How do you cover a greasy patch of protein without stranding the charges around it? That is the problem posed by this site on a type II toxin-antitoxin system RelE/ParE family toxin from Actinomycetota. Leucines and valines sit among acidic and basic side chains, across helices, a strand and an N-terminal loop.

The target sequence: MTEAPWVLVVAGPARRAIDRLPERIALAVLDYLVGPLLENPQRVGTPLRGDLVGLHSSRVGAYGIVYEIDNRSRTIRVLYIDHRADIYRPR

The starting binder, a 117-residue nanobody: DVQLVESGGGVVQPGGSLRLSCVASGYSSRYNVMGWYRQAPGKEREKVAHISGLGSLDYADSAKGRFTISRDESKNTVYLQMNSLRPEDTAAYYCRAFNRRDYQEYWGQGTLVTVSS

Backbone model:
């Protein structure tokens, strides 16, 4: 059964991270966000736990992506994009 | 701000062809990820074809071999060439774009395609 398309929202921190990337890499990240991530957000990532419960993580090359899936509004909110080693650092 | 205007829909017999156009206005439409979706009566909107900012193409299984998405960056226009049309292709066809500069998604108003004898 076909469902309505997901809506993508990119939060400020993630926007800043993309804007710092070389253009070719930024385009690859954007291609992932509006392609595979939106096509199958539950399958391309892993649910997070603890203080990050309700969020998911996935990756594009060396970069980790943390996002939220809101089924009620069918919205994918991308919260953080950073090098994978840094994306889970305690704050 | 990005605005998307679709055109090229109409009524065509099975086996026929149509070319849809989507003109994007706005200074940042270059390298935008753009695609075509469709919605038949009583169904949810579904992806038909997608052209990425890097130029990668992706097609729904129902479109492969019959539809071709392309882009003319000089005109800020994305096309969907639809060949070998079938009655099940009858739907409203919508253009979608992601504008990299404002990180917003935009939808056009849609253009109706009817395939019937």
């Amino acid at each position: 059964m076909t469902e309505a398309p997901w809506v993508l929202v990119v939060a400020g921190p993630a926007r800043r991270a993309i804007d710092r990337l070389p253009e070719r890499i930024a385009l690859a990240v954007l291609d992932y966000l509006v392609g595979p991530l939106l096509e199958n957000p539950q399958r391309v990532g892993t649910p997070l736990r603890g203080d990050l419960v309700g969020l998911h993580s996935s990756r594009v090359g060396a970069y980790g992506i943390v996002y939220e899936i809101d089924n009620r509004s069918r919205t994918i909110r991308v919260l953080y994009i950073d090098h994978r080693a840094d994306i889970y650092r305690p704050r | 701000d990005v605005q998307l205007v679709e055109s090229g829909g109409g009524v065509v017999q099975p086996g026929g062809s149509l070319r849809l156009s989507c003109v994007a206005s706005g200074y940042s439409s270059r390298y935008n990820v753009m695609g075509w979706y469709r919605q038949a009566p009583g169904k949810e909107r579904e992806k038909v074809a997608h052209i990425s900012g890097l130029g990668s193409l992706d097609y729904a299984d129902s479109a492969k071999g019959r539809f071709t998405i392309s882009r003319d960056e000089s005109k800020n226009t994305v096309y969907l060439q639809m060949n070998s049309l079938r009655p099940e292709d009858t739907a409203a066809y919508y253009c979608r774009a992601f504008n990299r500069r404002d990180y917003q998604e935009y939808w056009g108003q849609g253009t109706l395609v009817t395939v019937s004898s």

Numbering runs sequentially along each chain, with no antibody scheme. All structures and outcomes here are computed by modelling each complex and comparing the predicted interfaces, so nothing is measured. Each round mutates the incumbent, the best design so far, and is judged against it.

## Round 1: V33I

Q: What does a slightly longer side chain do in the binder's CDR1?

A: V33I ranks level with the incumbent. The original valine rests against V34 on a target helix, and isoleucine does the same. The extra carbon finds no new partner, and the starting design stays.

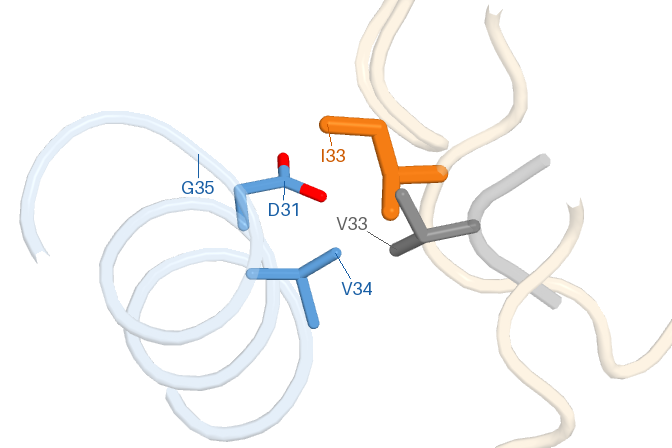
V33I near target D31, V34 and G35, with the old side chain in gray, the new one in orange and target residues in blue. Each close-up shows one of several predicted models, with close polar atoms joined by dashes; some don't hold up in repeat predictions, and the text doesn't count them.

## Round 2: R96I/Y103I

Q: Can isoleucine stand in for two large CDR3 residues?

A: R96I/Y103I ranks far lower. In the incumbent, binder R96 hydrogen-bonds to the backbone of target W6. Binder Y103 lies against target V10, R15, I18 and L30 and hydrogen-bonds to D19. Isoleucine's side chain can make neither bond, and the variant has no reliable predicted pose. Either mutation could be responsible.

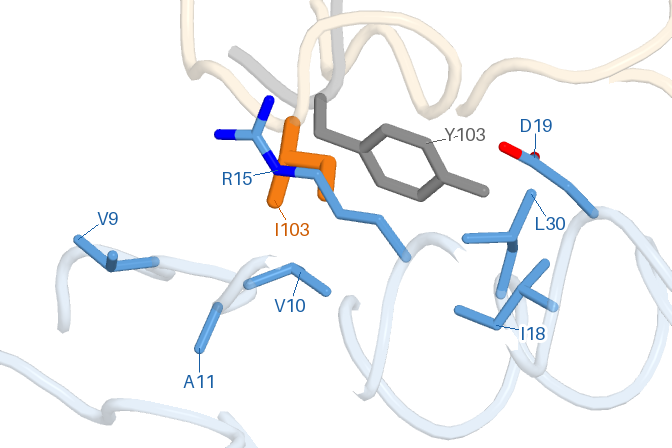
Y103I, laid onto the earlier design's pose, with target V10, R15, I18, D19 and L30.

## Round 3: Q104T

Q: What happens when a CDR3 glutamine becomes threonine?

A: Q104T leaves the ranking about where it was. Binder Q104 only grazes target R15, and threonine has no consistent contact. Elsewhere, binder Y37 stops touching target P5. Position 104 appears to contribute little, and the incumbent is unchanged.

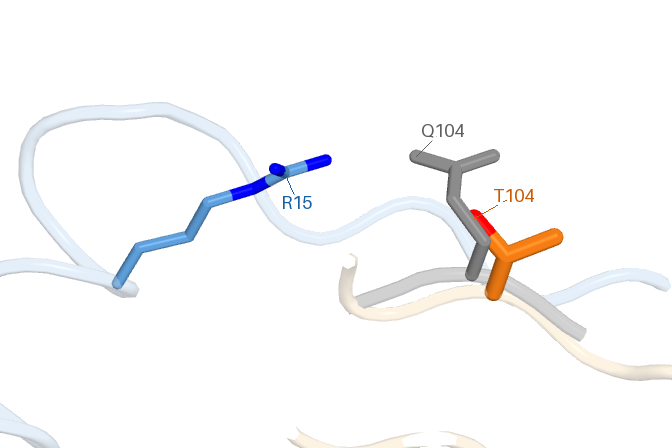
Q104T beside target R15.

## Round 4: R100Y/Y103L

Q: How does CDR3 fare with tyrosine at 100 and leucine at 103?

A: R100Y/Y103L falls far lower in the ranking. Binder R100 has been forming a salt bridge with target E23 while leaning on L30, a pairing that suits arginine's charged tip and hydrocarbon stem. Tyrosine lacks that charge, and leucine at 103 cannot hydrogen-bond to target D19. With two changes and no dependable pose, the cause stays open.

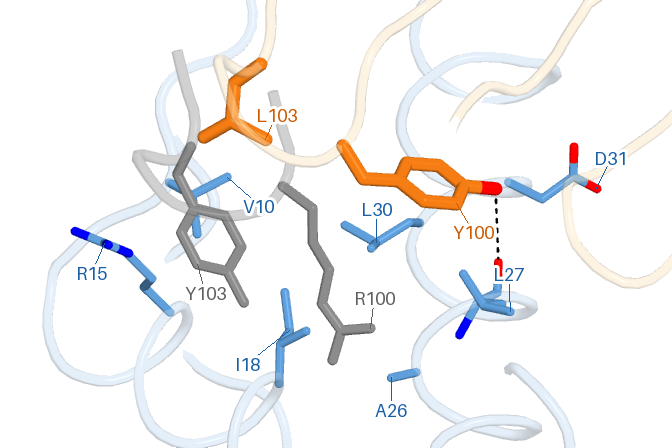
R100Y/Y103L with target V10, R15, I18, L27 and L30.

## Round 5: L54D

Q: What if a CDR2 leucine becomes an acid?

A: L54D ranks lower. Binder L54 sits against L27, A28 and D31 on the target helix. Aspartate would put a negative charge beside two nonpolar residues and another acid. That mismatch is a plausible cause, though the variant's placement is too uncertain to confirm it.

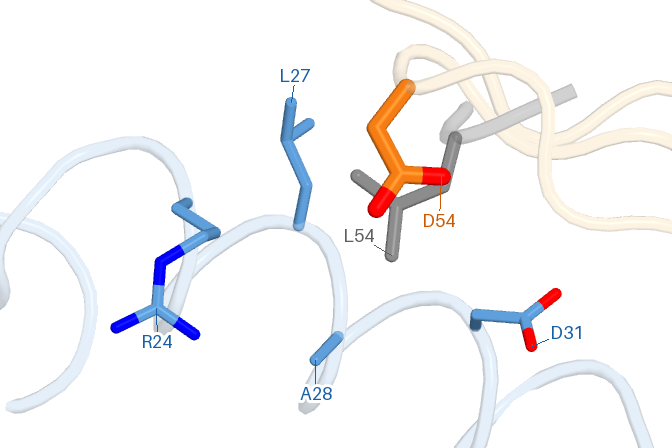
L54D with target R24, L27, A28 and D31.

## Round 6: Y31R/Y103H

Q: What comes of replacing a tyrosine in both CDR1 and CDR3?

A: The Y31R/Y103H variant ranks far lower. Binder Y31 has been covering target L27, and arginine brings a charge to that nonpolar spot. Histidine keeps a ring at 103, but a smaller, more polar one that may not span target V10 to D19. No trustworthy pose emerges, and the two effects cannot be separated.

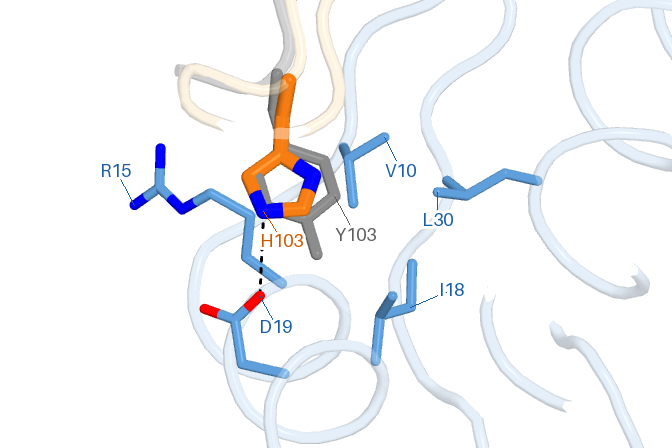
Y103H with target V10, R15, I18, D19 and L30.

## Round 7: R96F/F98L

Q: Can CDR3 carry a phenylalanine at 96 in place of 98?

A: R96F/F98L comes out far lower in rank. Binder F98 nestles against target L8 and V34, between strand and helix, and leucine offers less surface there. Phenylalanine at 96 cannot make arginine's hydrogen bond to the target W6 backbone. Either loss may matter, and the model cannot place this variant with confidence.

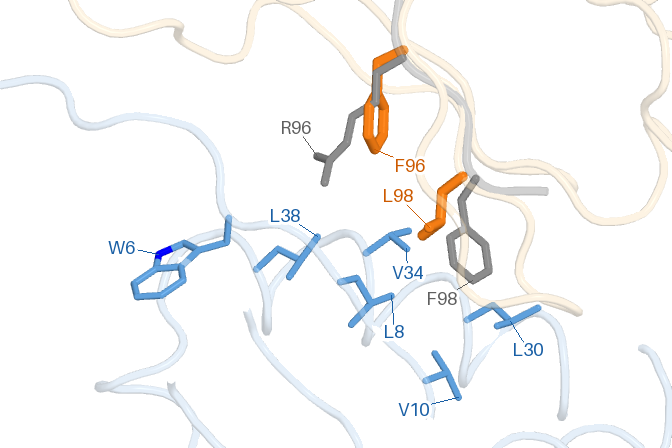
R96F/F98L, laid onto the earlier design's pose, with target W6, L8, V34 and L38.

## Round 8: Y103L/E105V

Q: What do two aliphatic side chains do late in CDR3?

A: Y103L/E105V ranks lower, without a well-defined pose. Binder E105 only brushes target W6, V7 and L8, whereas Y103 provides both packing and a hydrogen bond. Losing the tyrosine is therefore the likelier cause, although this pair does not isolate it. The starting design remains the incumbent.

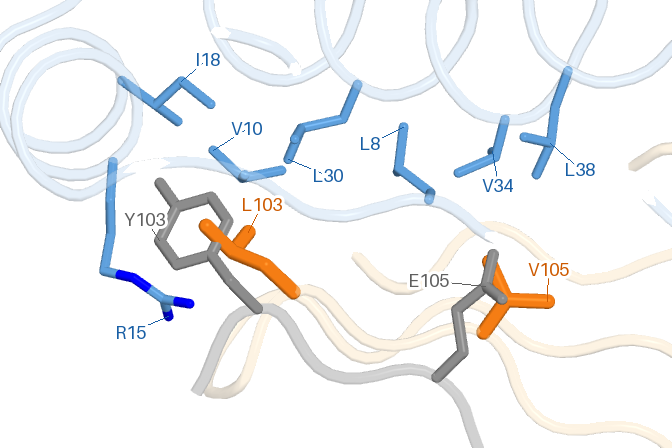
Y103L/E105V with target L8, V10, R15, I18, L30 and V34.

## Round 9: S28T/G53A

Q: What does one added methyl group each do in CDR1 and CDR2?

A: S28T/G53A ranks far higher and becomes the incumbent. Binder position 28 has no lasting target contact as either serine or threonine. At 53, glycine's backbone hydrogen-bonds to target D31; alanine keeps that bond and also presses against target L27. Binder Y103 gains a hydrogen bond to the target R15 backbone.

A methyl on a leucine is a natural fit, and alanine may stiffen the loop too. Still, the mutations come together, so neither can claim the gain alone.

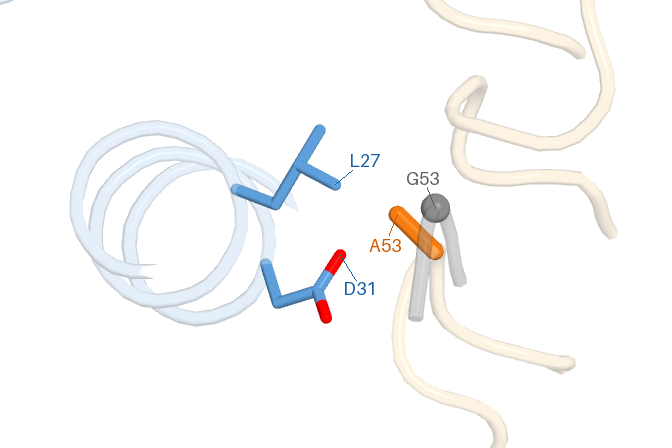
G53A with target L27 and D31.

## Round 10: V33I

Q: How does isoleucine at 33 behave alongside T28 and A53?

A: This time V33I ranks higher, and it is carried forward. In this background, binder V33 touches target D31 and V34, while isoleucine touches L30 and V34, a fully nonpolar pair. Binder D58 is also no longer close to the like charge of target E39, and binder E44 gains contact with target E3.

The same mutation made no difference in round 1. Perhaps the intervening changes seat the binder so that isoleucine can reach target L30.

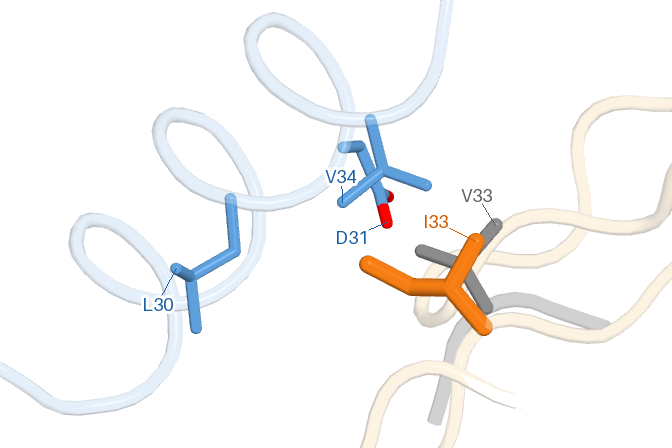
V33I with target L30, D31 and V34.

## Round 11: N32L

Q: What about a leucine next door in CDR1?

A: N32L ranks lower. Neither side chain makes a regular contact with the target. Binder D58 moves back toward target E39, and binder R100 leaves target L27, which it touches in the incumbent. The asparagine may help shape its loop, but the contacts give no direct explanation.

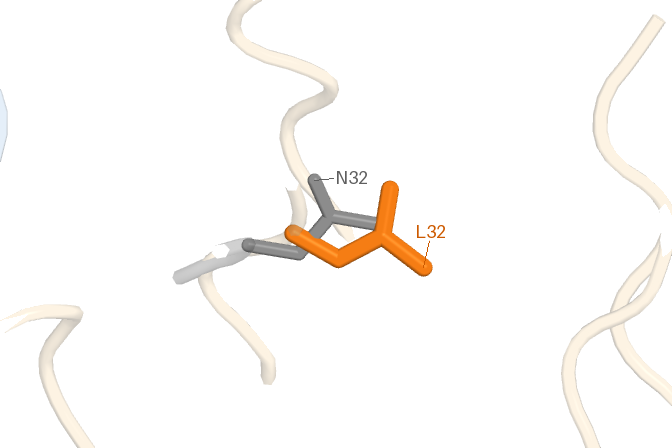
N32L, with no target residue close enough to be drawn.

## Round 12: D102Y

Q: What does an aromatic ring do at CDR3 position 102?

A: D102Y drops far lower in the ranking. Aspartate and tyrosine both merely skim target R15, so the contacts do not account for it. The binder's aspartate may offer a favorable charge near that arginine, or support the loop that presents Y103.

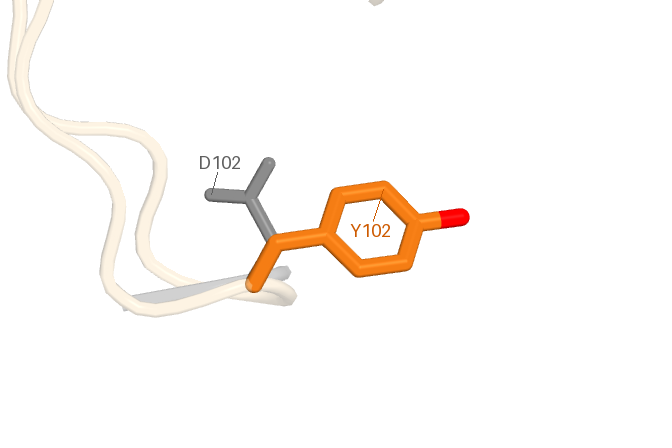
D102Y, with no target residue near enough to appear.

## Round 13: Q104A/E105L

Q: What if two polar CDR3 residues turn nonpolar?

A: Q104A/E105L ranks about the same, so the incumbent stays. Alanine gives up a faint contact with target R15. Leucine lightly touches target W6, L8, V34 and L38, where glutamate grazed W6 and V7.

Binder R96 switches its hydrogen bond from the target's W6 backbone to that of V34. Binder Y37 and R100 lose target P5 and L27 respectively, and binder D58 nears target E39. The interface rearranges with no net benefit.

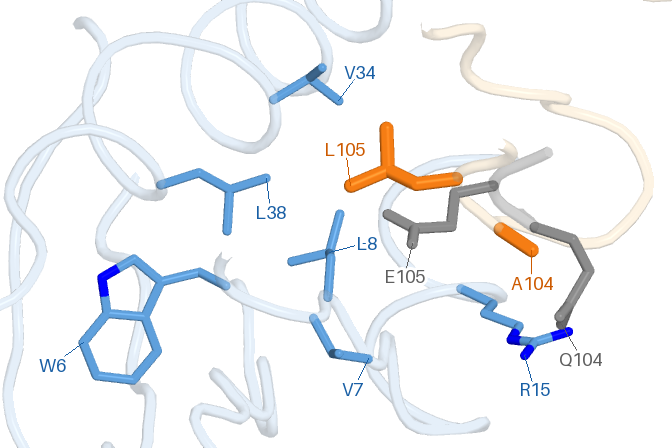
Q104A/E105L with target W6, V7, L8, R15, V34 and L38.

## Round 14: R101S

Q: What follows from swapping a CDR3 arginine for serine?

A: With R101S, the ranking barely moves. Neither residue holds a contact with the target. Binder E105 gains a hydrogen bond to the target L8 backbone, while binder R100 slips off target L27. The charge at 101 seems dispensable, but the mutation is not kept.

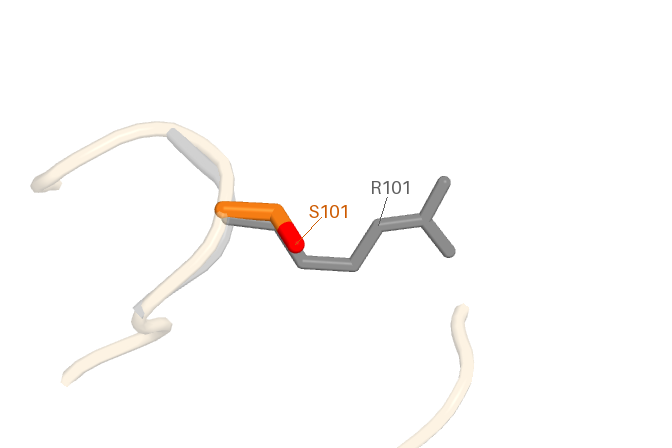
R101S, with no target residue within drawing range.

## Round 15: Y103F

Q: What happens when tyrosine 103 loses only its hydroxyl?

A: Y103F ranks far lower. The incumbent's tyrosine lies on target V10 and R15 and hydrogen-bonds to D19. Phenylalanine keeps that packing and adds target I18 and L30, but cannot make the bond. Farther away, the binder's framework loosens: Y37 and R45 lose target P5, and E44 loses target E3.

This mutation isolates the hydroxyl and suggests that extra nonpolar contact cannot replace it. That reading fits the earlier variants with isoleucine, leucine or histidine here, which all ranked lower.

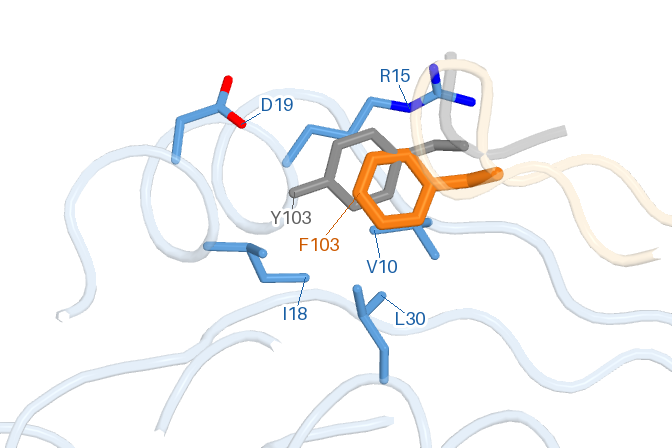
Y103F with target V10, R15, I18, D19 and L30.

## Round 16: D102P

Q: How does CDR3 respond to proline at 102?

A: D102P ranks far lower. The slight contact with target R15 disappears, and the loop's contacts shift. Binder R100 and R101 gain hydrogen bonds to the backbones of target I18 and D19. However, binder R96 loses its bond to target W6, F98 leaves target L8, R100 leaves target L27, and D58 approaches target E39.

Since tyrosine also fares poorly here, the aspartate itself probably matters, through its charge or the loop shape it supports.

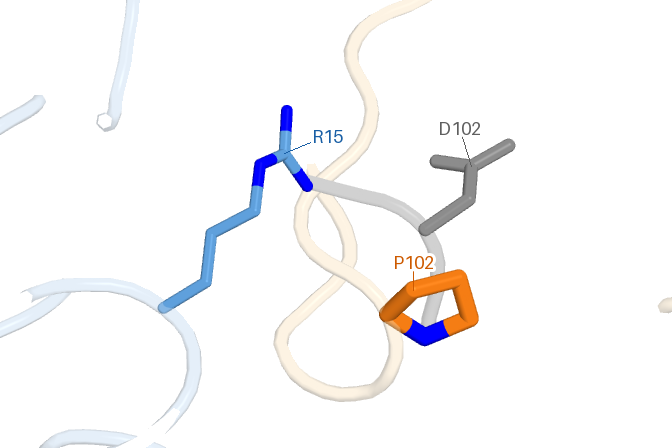
D102P beside target R15.

## What the target wants

The best design overall is S28T/V33I/G53A, from round 10. It ranks far higher than the start and has a confidently predicted interface.

Its sequence: DVQLVESGGGVVQPGGSLRLSCVASGYTSRYNIMGWYRQAPGKEREKVAHISALGSLDYADSAKGRFTISRDESKNTVYLQMNSLRPEDTAAYYCRAFNRRDYQEYWGQGTLVTVSS

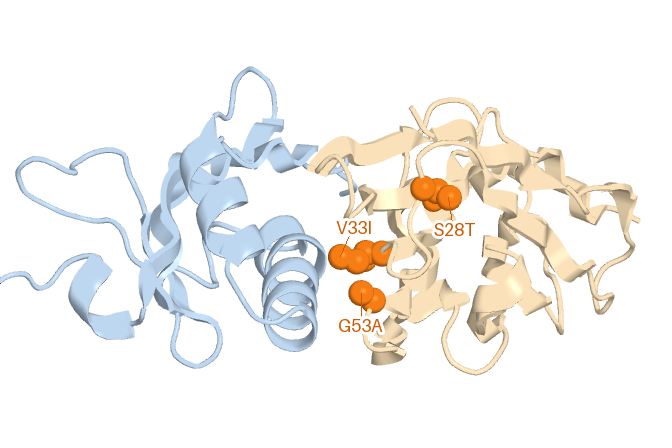
The whole final complex, with the target in pale blue, the binder in pale orange and side chains that differ from the start as orange spheres.

The predictions favor nonpolar side chains along the target helix bearing L27, A28, L30 and V34. Binder I33, A53 and L54 cover this stretch, helped by R100 and by F98, which also reaches target L8. Target D31, in the middle, takes hydrogen bonds from binder S52 and the backbone at 53 and 54.

In CDR3, the predictions favor tyrosine at 103, with its ring on target V10 and R15 and its hydroxyl toward D19, and aspartate at 102 despite its scant contact. Binder R96 bonds to the target W6 backbone, though R96, F98 and R100 are only ever mutated in pairs. In the framework, binder Y37, E44 and R45 meet the target's N-terminal loop, and K47 forms a salt bridge with target E39.

Binder positions 101, 104 and 105 look tolerant of change. The modelled results argue against an acid at 54, leucine at 32, tyrosine or proline at 102, and giving up the hydroxyl at 103.